Researcher: The starting design is a minibinder with this sequence: MSAERAPRIRLTLRLESEGLSASAAVDVPLDPDEADTPDGRVALDAARRALVRVARRRLRRLEAARR

Its target is cysteine dioxygenase from a Rhodospirillaceae bacterium: MDKLINTGECLSRGQAESYDLISDFCKSVGDLATNYSSAIIASKVPRLLTPLLVDNDFLLPEQRLLKGDDYEKYEIFLCPNDLFSVLAIVWPAGIYSPIHDHQTWCAFGVLEGEIEESKYALVNSQNNLCKANLTESVCHQKGAVTYMSSERNIHRIHNPGKDPAISIHVYGGNYKKIGANVDQIYNT

Backbone model:
């Protein structure tokens, strides 16, 4: 029995005005996570995420802050059953993430600005297990969504713009227990 | 290789009241052939709800500015 696990908790920062979109999104992802395999969940999250990206007021002001020169992560929702997490990440202009892969599936969408995503393939070398070569780069504009399955999906995120960018991330698990969903870091 | 465009459905909503109008749009990454499936209807309903919210907020701002 899946009782509505208090949409108010999903929207603990939520005043009446913002809670229904976030609550509906989290309920829909929860339904996917209950009924499908990880690969199918990941492929279907983007279509649920794009409506949320239309609402410019969906984040609280404090969820848009940068405290220094590095990106900031803000918890939007943590599923009580540890099935998925939703974070906002604020990227200073020009910043790069590490080249990394994930322990679980993930999906993300661009709420503000633009995000360049570079994808990599593992180098099949006896001496370079942590080396990866660039295979693709895509610049995502506001409203764009994408996903990665958990199987060796190596990427790097970059804010190529001159202003902060914001992306919304959905991870397949409790991000506090999976190291913020970073498994391995790679060199080129 | 590069997939230039995945299938998508664009929804646009225009609200009109008392001589004012406001619009919003969203592109849902959903194959048109999936639009009337259960998963497709869930995604399109989420899009509709978001568009109504945004367009109503924009219309209210125009009404306030007129006063």
């Amino acid at each position: 029995m899946d009782k509505l696990i208090n949409t108010g908790e999903c929207l603990s920062r939520g005043q009446a005005e913002s809670y229904d979109l976030i609550s509906d999104f989290c309920k829909s992802v929860g339904d996917l996570a209950t009924n499908y395999s990880s690969a199918i969940i990941a492929s279907k999250v983007p279509r649920l995420l794009t409506p949320l990206l239309v609402d410019n007021d969906f984040l609280l002001p404090e969820q848009r802050l940068l405290k220094g020169d590095d990106y900031e992560k803000y918890e939007i929702f943590l599923c009580p059953n540890d099935l998925f997490s939703v974070l906002a990440i604020v990227w200073p202009a020009g910043i790069y993430s590490p080249i990394h892969d994930h322990q679980t599936w993930c999906a993300f969408g661009v709420l503000e600005g633009e995000i360049e995503e570079s994808k990599y393939a593992l180098v099949n070398s006896q001496n370079n297990l942590c080396k990866a070569n660039l295979t693709e780069s895509v610049c995502h504009q506001k409203g764009a969504v994408t996903y990665m399955s958990s199987e060796r999906n190596i990427h790097r995120i970059h804010n190529p713009g001159k202003d902060p960018a914001i992306s919304i991330h959905v991870y397949g698990g409790n991000y506090k227990k999976i190291g913020a969903n970073v498994d391995q870091i790679y060199n080129t | 290789m590069s997939a230039e465009r995945a299938p998508r459905i664009r929804l646009t909503l225009r609200l009109e009241s008392e001589g004012l109008s406001a619009s919003a749009a969203v592109d849902v990454p959903l194959d048109p052939d999936e639009a009337d499936t259960p998963d497709g209807r869930v995604a399109l309903d989420a899009a509709r709800r978001a568009l109504v919210r945004v367009a109503r907020r924009r219309l209210r701002r125009l009404e306030a500015a007129r006063r």

How does the binder sit?

Modeller: The structures and binding effects here are computed estimates, not measurements. The binder's second strand and the following loop lie against the target's Pro46, Arg47, Thr50 and Val54. Its helix covers the target's Leu21 and Pro51 and forms salt bridges with Lys44, Asp24, Asp55 and Asp57.

Researcher: Taking this design as the parent, what happens when the binder's aspartate 39 goes to proline?

Modeller: Asp39, in the helix, rests against the target's Lys44 and forms a salt bridge with it. Predicted affinity falls. Proline keeps no steady contact, probably because it cannot supply the negative charge.

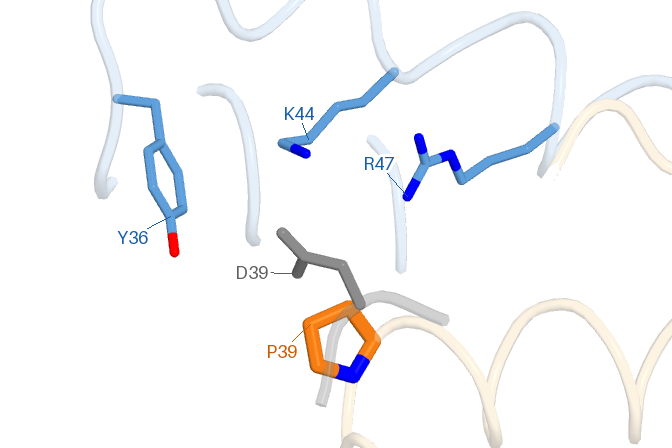
Aspartate 39 to proline near the target's Tyr36, Lys44 and Arg47, with the old side chain gray, the new one orange and target residues blue. The close-ups each come from a single predicted structure, whose polar contacts are dashed; the text goes by what most predictions agree on, which may be fewer bonds.

Researcher: What about leucine 51 to valine, also in the helix?

Modeller: Leu51 only grazes the target's Val54. Predicted affinity is about unchanged, so the parent stays. The shorter valine loses that contact, which apparently contributes little.

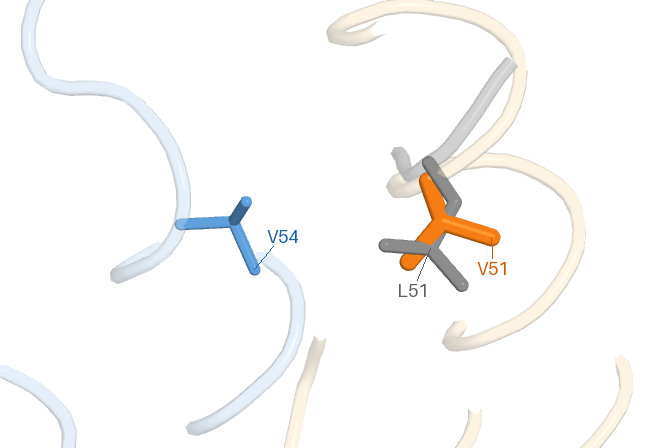
Leucine 51 to valine near the target's Val54.

Researcher: Suppose proline 29 goes to isoleucine and arginine 57 to asparagine.

Modeller: The strand's Pro29 nestles against the target's Pro46, Arg47, Thr50 and Val145, while the helix's Arg57 pairs with its Asp55 and Asp57. The variant is expected to reduce affinity. Ile29 keeps only Val145, the binder's Val28 loses Arg47, and Asn57 trades the salt bridges for a hydrogen bond to the target's Glu17. Lost packing or lost charge could be responsible.

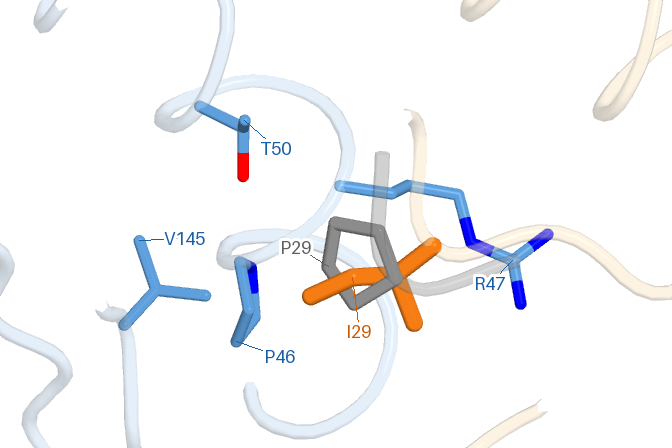
Proline 29 to isoleucine near the target's Pro46, Arg47, Thr50 and Val145.

Researcher: And aspartate 39 to asparagine?

Modeller: This is again the partner of the target's Lys44. The predicted loss is large, and the binder has no reliable placement. Asparagine is similar in size but neutral, which points to charge, though that does not explain why it fares worse than proline.

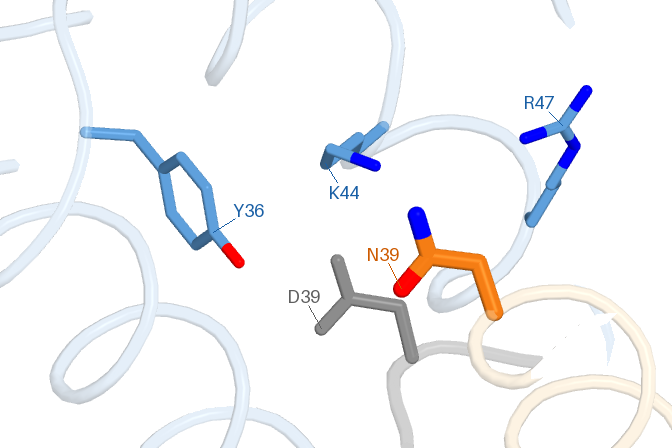
Aspartate 39 to asparagine near the target's Tyr36, Lys44 and Arg47.

Researcher: How does alanine 50 to arginine fare?

Modeller: Ala50 sits on the helix face against the target's Leu21 and Pro51. The edit is predicted to diminish binding sharply, leaving the arrangement uncertain. A long, charged side chain probably cannot fit where a methyl group meets this nonpolar patch.

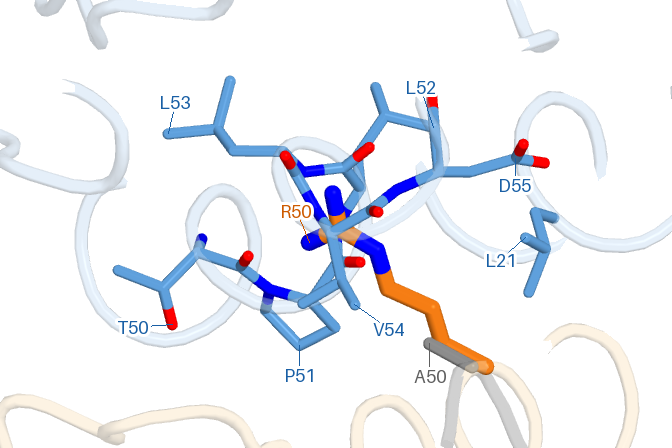
Alanine 50 to arginine, overlaid on the parent's pose, near the target's Leu21, Pro51, Val54 and Asp55.

Researcher: What about alanine 3 to valine with arginine 49 to lysine?

Modeller: Ala3, in the N-terminal loop, has no steady target contact, and the helix's Arg49 forms a salt bridge with the target's Asp24. Predicted affinity rises, and this variant becomes the parent. Lys49 keeps the bridge and also lies against the target's Tyr19, while Val3 makes no lasting contact. The added packing may help, but this pair alone cannot assign credit.

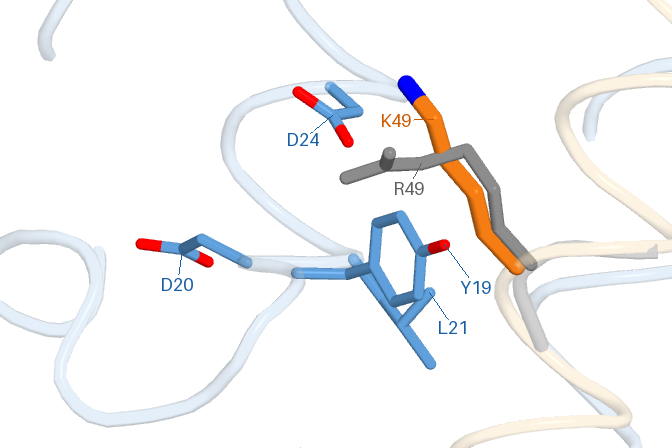
Arginine 49 to lysine near the target's Tyr19, Leu21 and Asp24.

Researcher: On that parent, what does aspartate 39 to glutamate do?

Modeller: Here Asp39 hydrogen-bonds to the target's Tyr36 as well as pairing with Lys44. The result is a predicted loss. Glu39 keeps Tyr36 but loses Lys44, although the binder's Met1 gains backbone hydrogen bonds to the target's Thr146 and Tyr147. The longer side chain may misplace the charge in this parent.

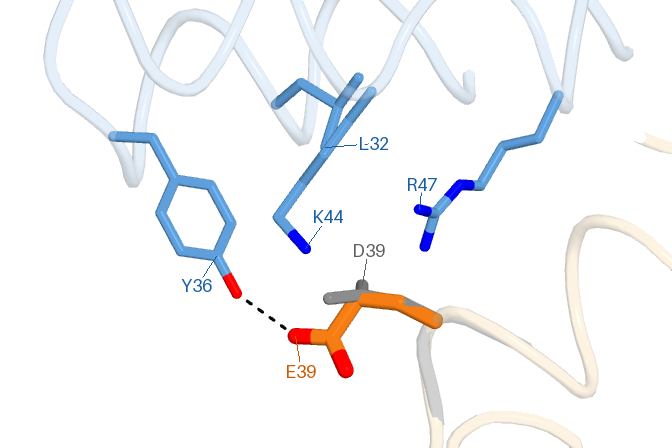
Aspartate 39 to glutamate near the target's Leu32, Tyr36, Lys44 and Arg47.

Researcher: Take aspartate 27 to asparagine together with alanine 50 to leucine.

Modeller: The strand's Asp27 just brushes the target's Thr50, and Ala50 meets its Leu21 and Pro51. Predicted affinity falls steeply, with no dependable model of the complex. Crowding at position 50 would fit the arginine result, even though leucine is nonpolar, but Asn27 may share the blame.

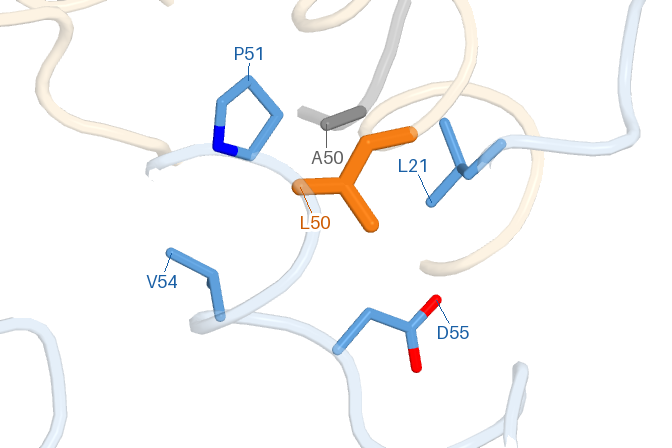
Alanine 50 to leucine near the target's Leu21, Pro51, Val54 and Asp55.

Researcher: What comes of arginine 53 to asparagine?

Modeller: In this parent, the helix's Arg53 lies against the target's Glu17 and Leu21, hydrogen-bonds to the Tyr19 backbone and forms a salt bridge with Asp55. The edit is predicted to boost binding and is carried forward. Asn53 contacts the target's Ser18, Tyr19 and Leu21, keeps the backbone bond and hydrogen-bonds to Asp55.

Elsewhere, the binder's Arg56 reaches the target's Glu17 backbone and Met1 bonds to its Thr146 and Tyr147, while the binder's Arg61 loses a salt bridge to Asp57. A compact amide may let the helix settle better against the target's loop.

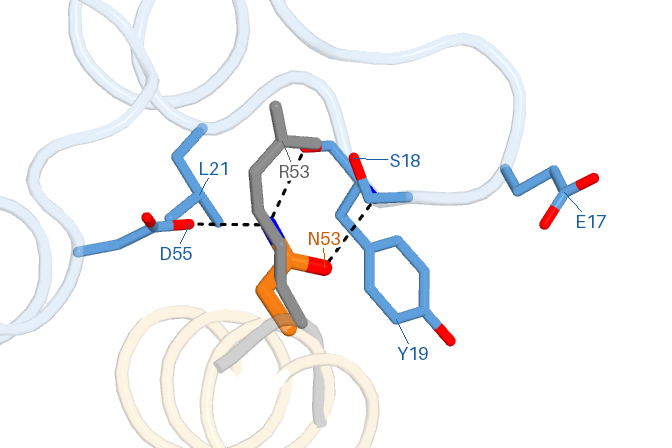
Arginine 53 to asparagine near the target's Glu17, Ser18, Tyr19, Leu21 and Asp55.

Researcher: And aspartate 45 to serine?

Modeller: Asp45 is a helix residue with no steady target contact. The edit is expected to reduce affinity. Serine makes no contact either, but the binder's Asn53 loses the target's Ser18 and Leu21, and its Arg56 loses Glu17. The effect seems indirect, and the contacts do not reveal its cause.

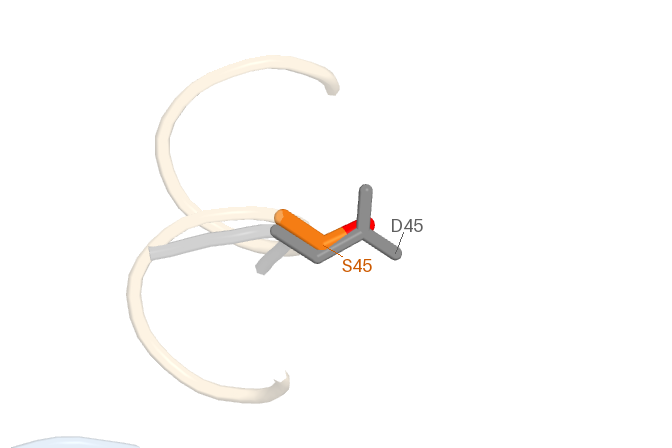
Aspartate 45 to serine, with no target residue close enough to draw.

Researcher: How about proline 29 to glycine plus arginine 56 to glutamate?

Modeller: Pro29 rests on the target's Pro46, Arg47 and Thr50, and Arg56 hydrogen-bonds to its Glu17 backbone. This gives a large predicted loss and no trustworthy pose. Glycine removes the ring's packing and rigidity, while glutamate cannot donate that hydrogen bond and brings negative charge near an acidic loop. Either could matter.

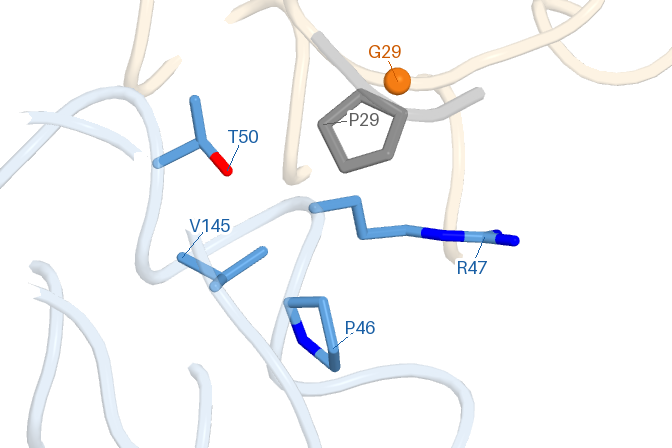
Proline 29 to glycine, overlaid on the parent's pose, near the target's Pro46, Arg47, Thr50 and Val145.

Researcher: What if lysine 49 goes back to arginine?

Modeller: Lys49 touches the target's Tyr19 and pairs with Asp24. Predicted affinity falls. Arginine keeps the salt bridge but lies against the target's Leu21 instead of Tyr19. The binder's Val42 gains the target's Leu48, but its Val52 loses Tyr19, Val26 loses Thr50 and Asp39 loses its packing on Tyr36. This lone edit suggests that lysine contributed to the earlier predicted gain, perhaps by accommodating Tyr19.

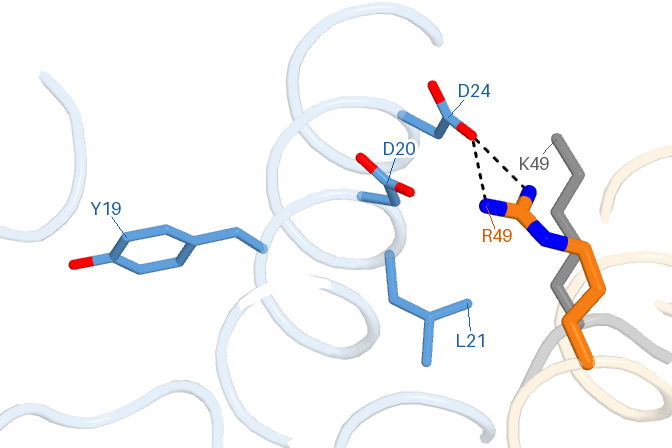
Lysine 49 to arginine near the target's Tyr19, Leu21 and Asp24.

Researcher: Consider isoleucine 9 to valine with leucine 30 to methionine.

Modeller: Ile9, in the first strand, has no regular target contact, while the loop's Leu30 leans on the target's Arg47. Predicted binding holds about level, and the parent stays. Val9 stays out of contact, and the binder's Asp39 loses its packing on the target's Tyr36. Met30 still meets Arg47, so a similar nonpolar side chain seems to serve.

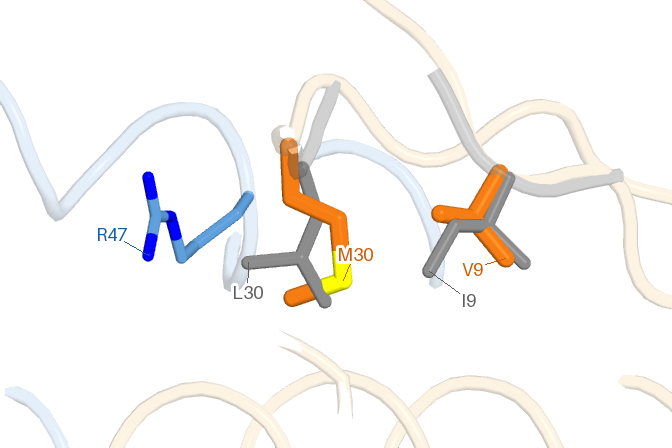
Leucine 30 to methionine and isoleucine 9 to valine, with the target's Arg47.

Researcher: What does arginine 61 to glutamate do?

Modeller: In this parent, Arg61 sits late in the helix without a steady partner on the target. Expected affinity hardly moves, and the edit is not kept. Glutamate finds no partner either, which probably explains why reversing the charge is tolerated.

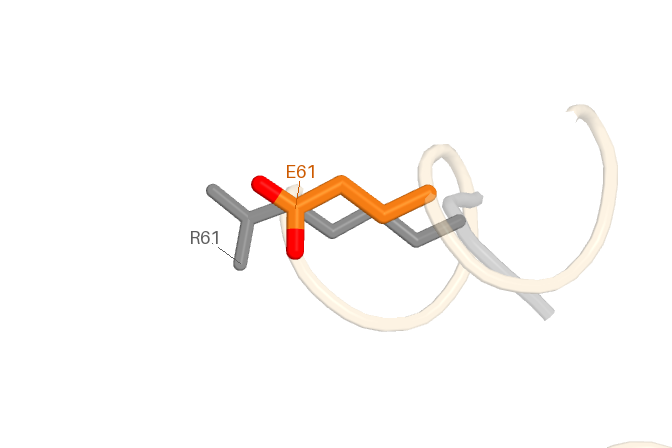
Arginine 61 to glutamate, with no target residue close enough to draw.

Researcher: And aspartate 39 to glutamate with alanine 55 to leucine?

Modeller: Asp39 engages the target's Tyr36 and Lys44, while the helix's Ala55 has no steady contact. There is no clear predicted change, so the parent stands. Leu55 stays clear of the target, and the binder's Asn53 loses Leu21. This time Glu39 keeps both partners, salt bridge included, which fits the idea that the Lys44 pairing matters. Either the different parent or Leu55 could explain the contrast with glutamate alone.

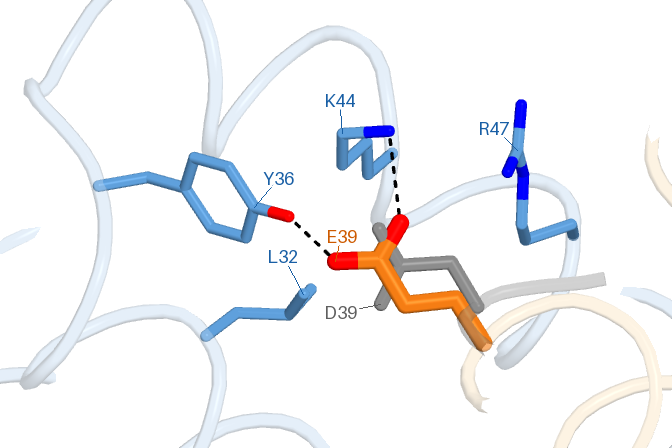
Aspartate 39 to glutamate near the target's Leu32, Tyr36, Lys44 and Arg47.

Researcher: What about aspartate 27 to tyrosine and alanine 47 to leucine?

Modeller: Asp27 skims the target's Thr50, and the helix's Ala47 sits against its Pro51. The pair is expected to reduce affinity greatly, and no convincing pose emerges. Both edits add bulk, so crowding is plausible, but their effects cannot be separated.

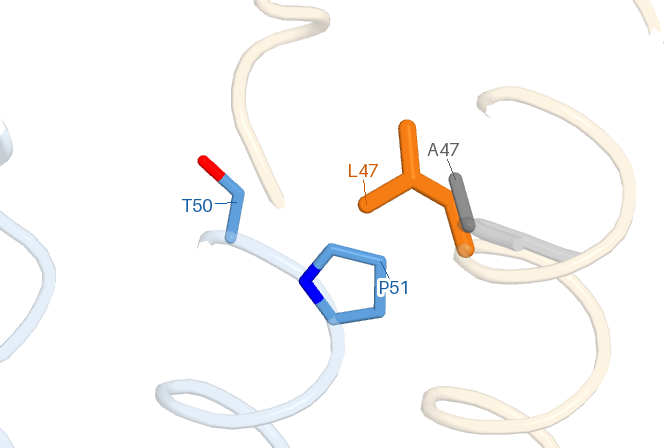
Alanine 47 to leucine near the target's Thr50 and Pro51.

Researcher: Which design is best overall?

Modeller: The one carrying alanine 3 to valine, arginine 49 to lysine and arginine 53 to asparagine: MSVERAPRIRLTLRLESEGLSASAAVDVPLDPDEADTPDGRVALDAARKALVNVARRRLRRLEAARR

Its predicted affinity is far above the starting design's, and its interface is modelled with confidence. Here Val3 does touch the target, at Pro46, Val145 and Tyr147, though no variant isolates its contribution.

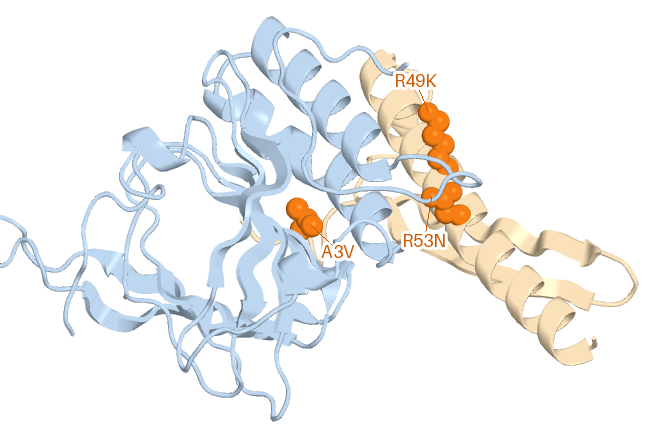
The final complex, with the target pale blue, the binder pale orange and side chains that differ from the start as orange spheres.

Researcher: So what does this target want from a binder?

Modeller: The predictions favor an acidic residue at binder position 39, most dependably aspartate, to reach the target's Lys44 and Tyr36. They favor a small alanine at 50 against the target's Leu21 and Pro51, lysine at 49 for its Asp24 and Tyr19, and asparagine at 53 for its Tyr19 backbone and Asp55.

Paired edits give weaker support for keeping the binder's Pro29, Ala47, Arg56 and Arg57, and for a nonpolar residue at 30 against the target's Arg47. Avoid a neutral residue at 39, bulk where the helix meets the target's Pro51, and arginine at 49 or 53. Binder positions 51 and 61 appear tolerant, but serine at 45 shows that even an edit without target contacts can bring a predicted loss.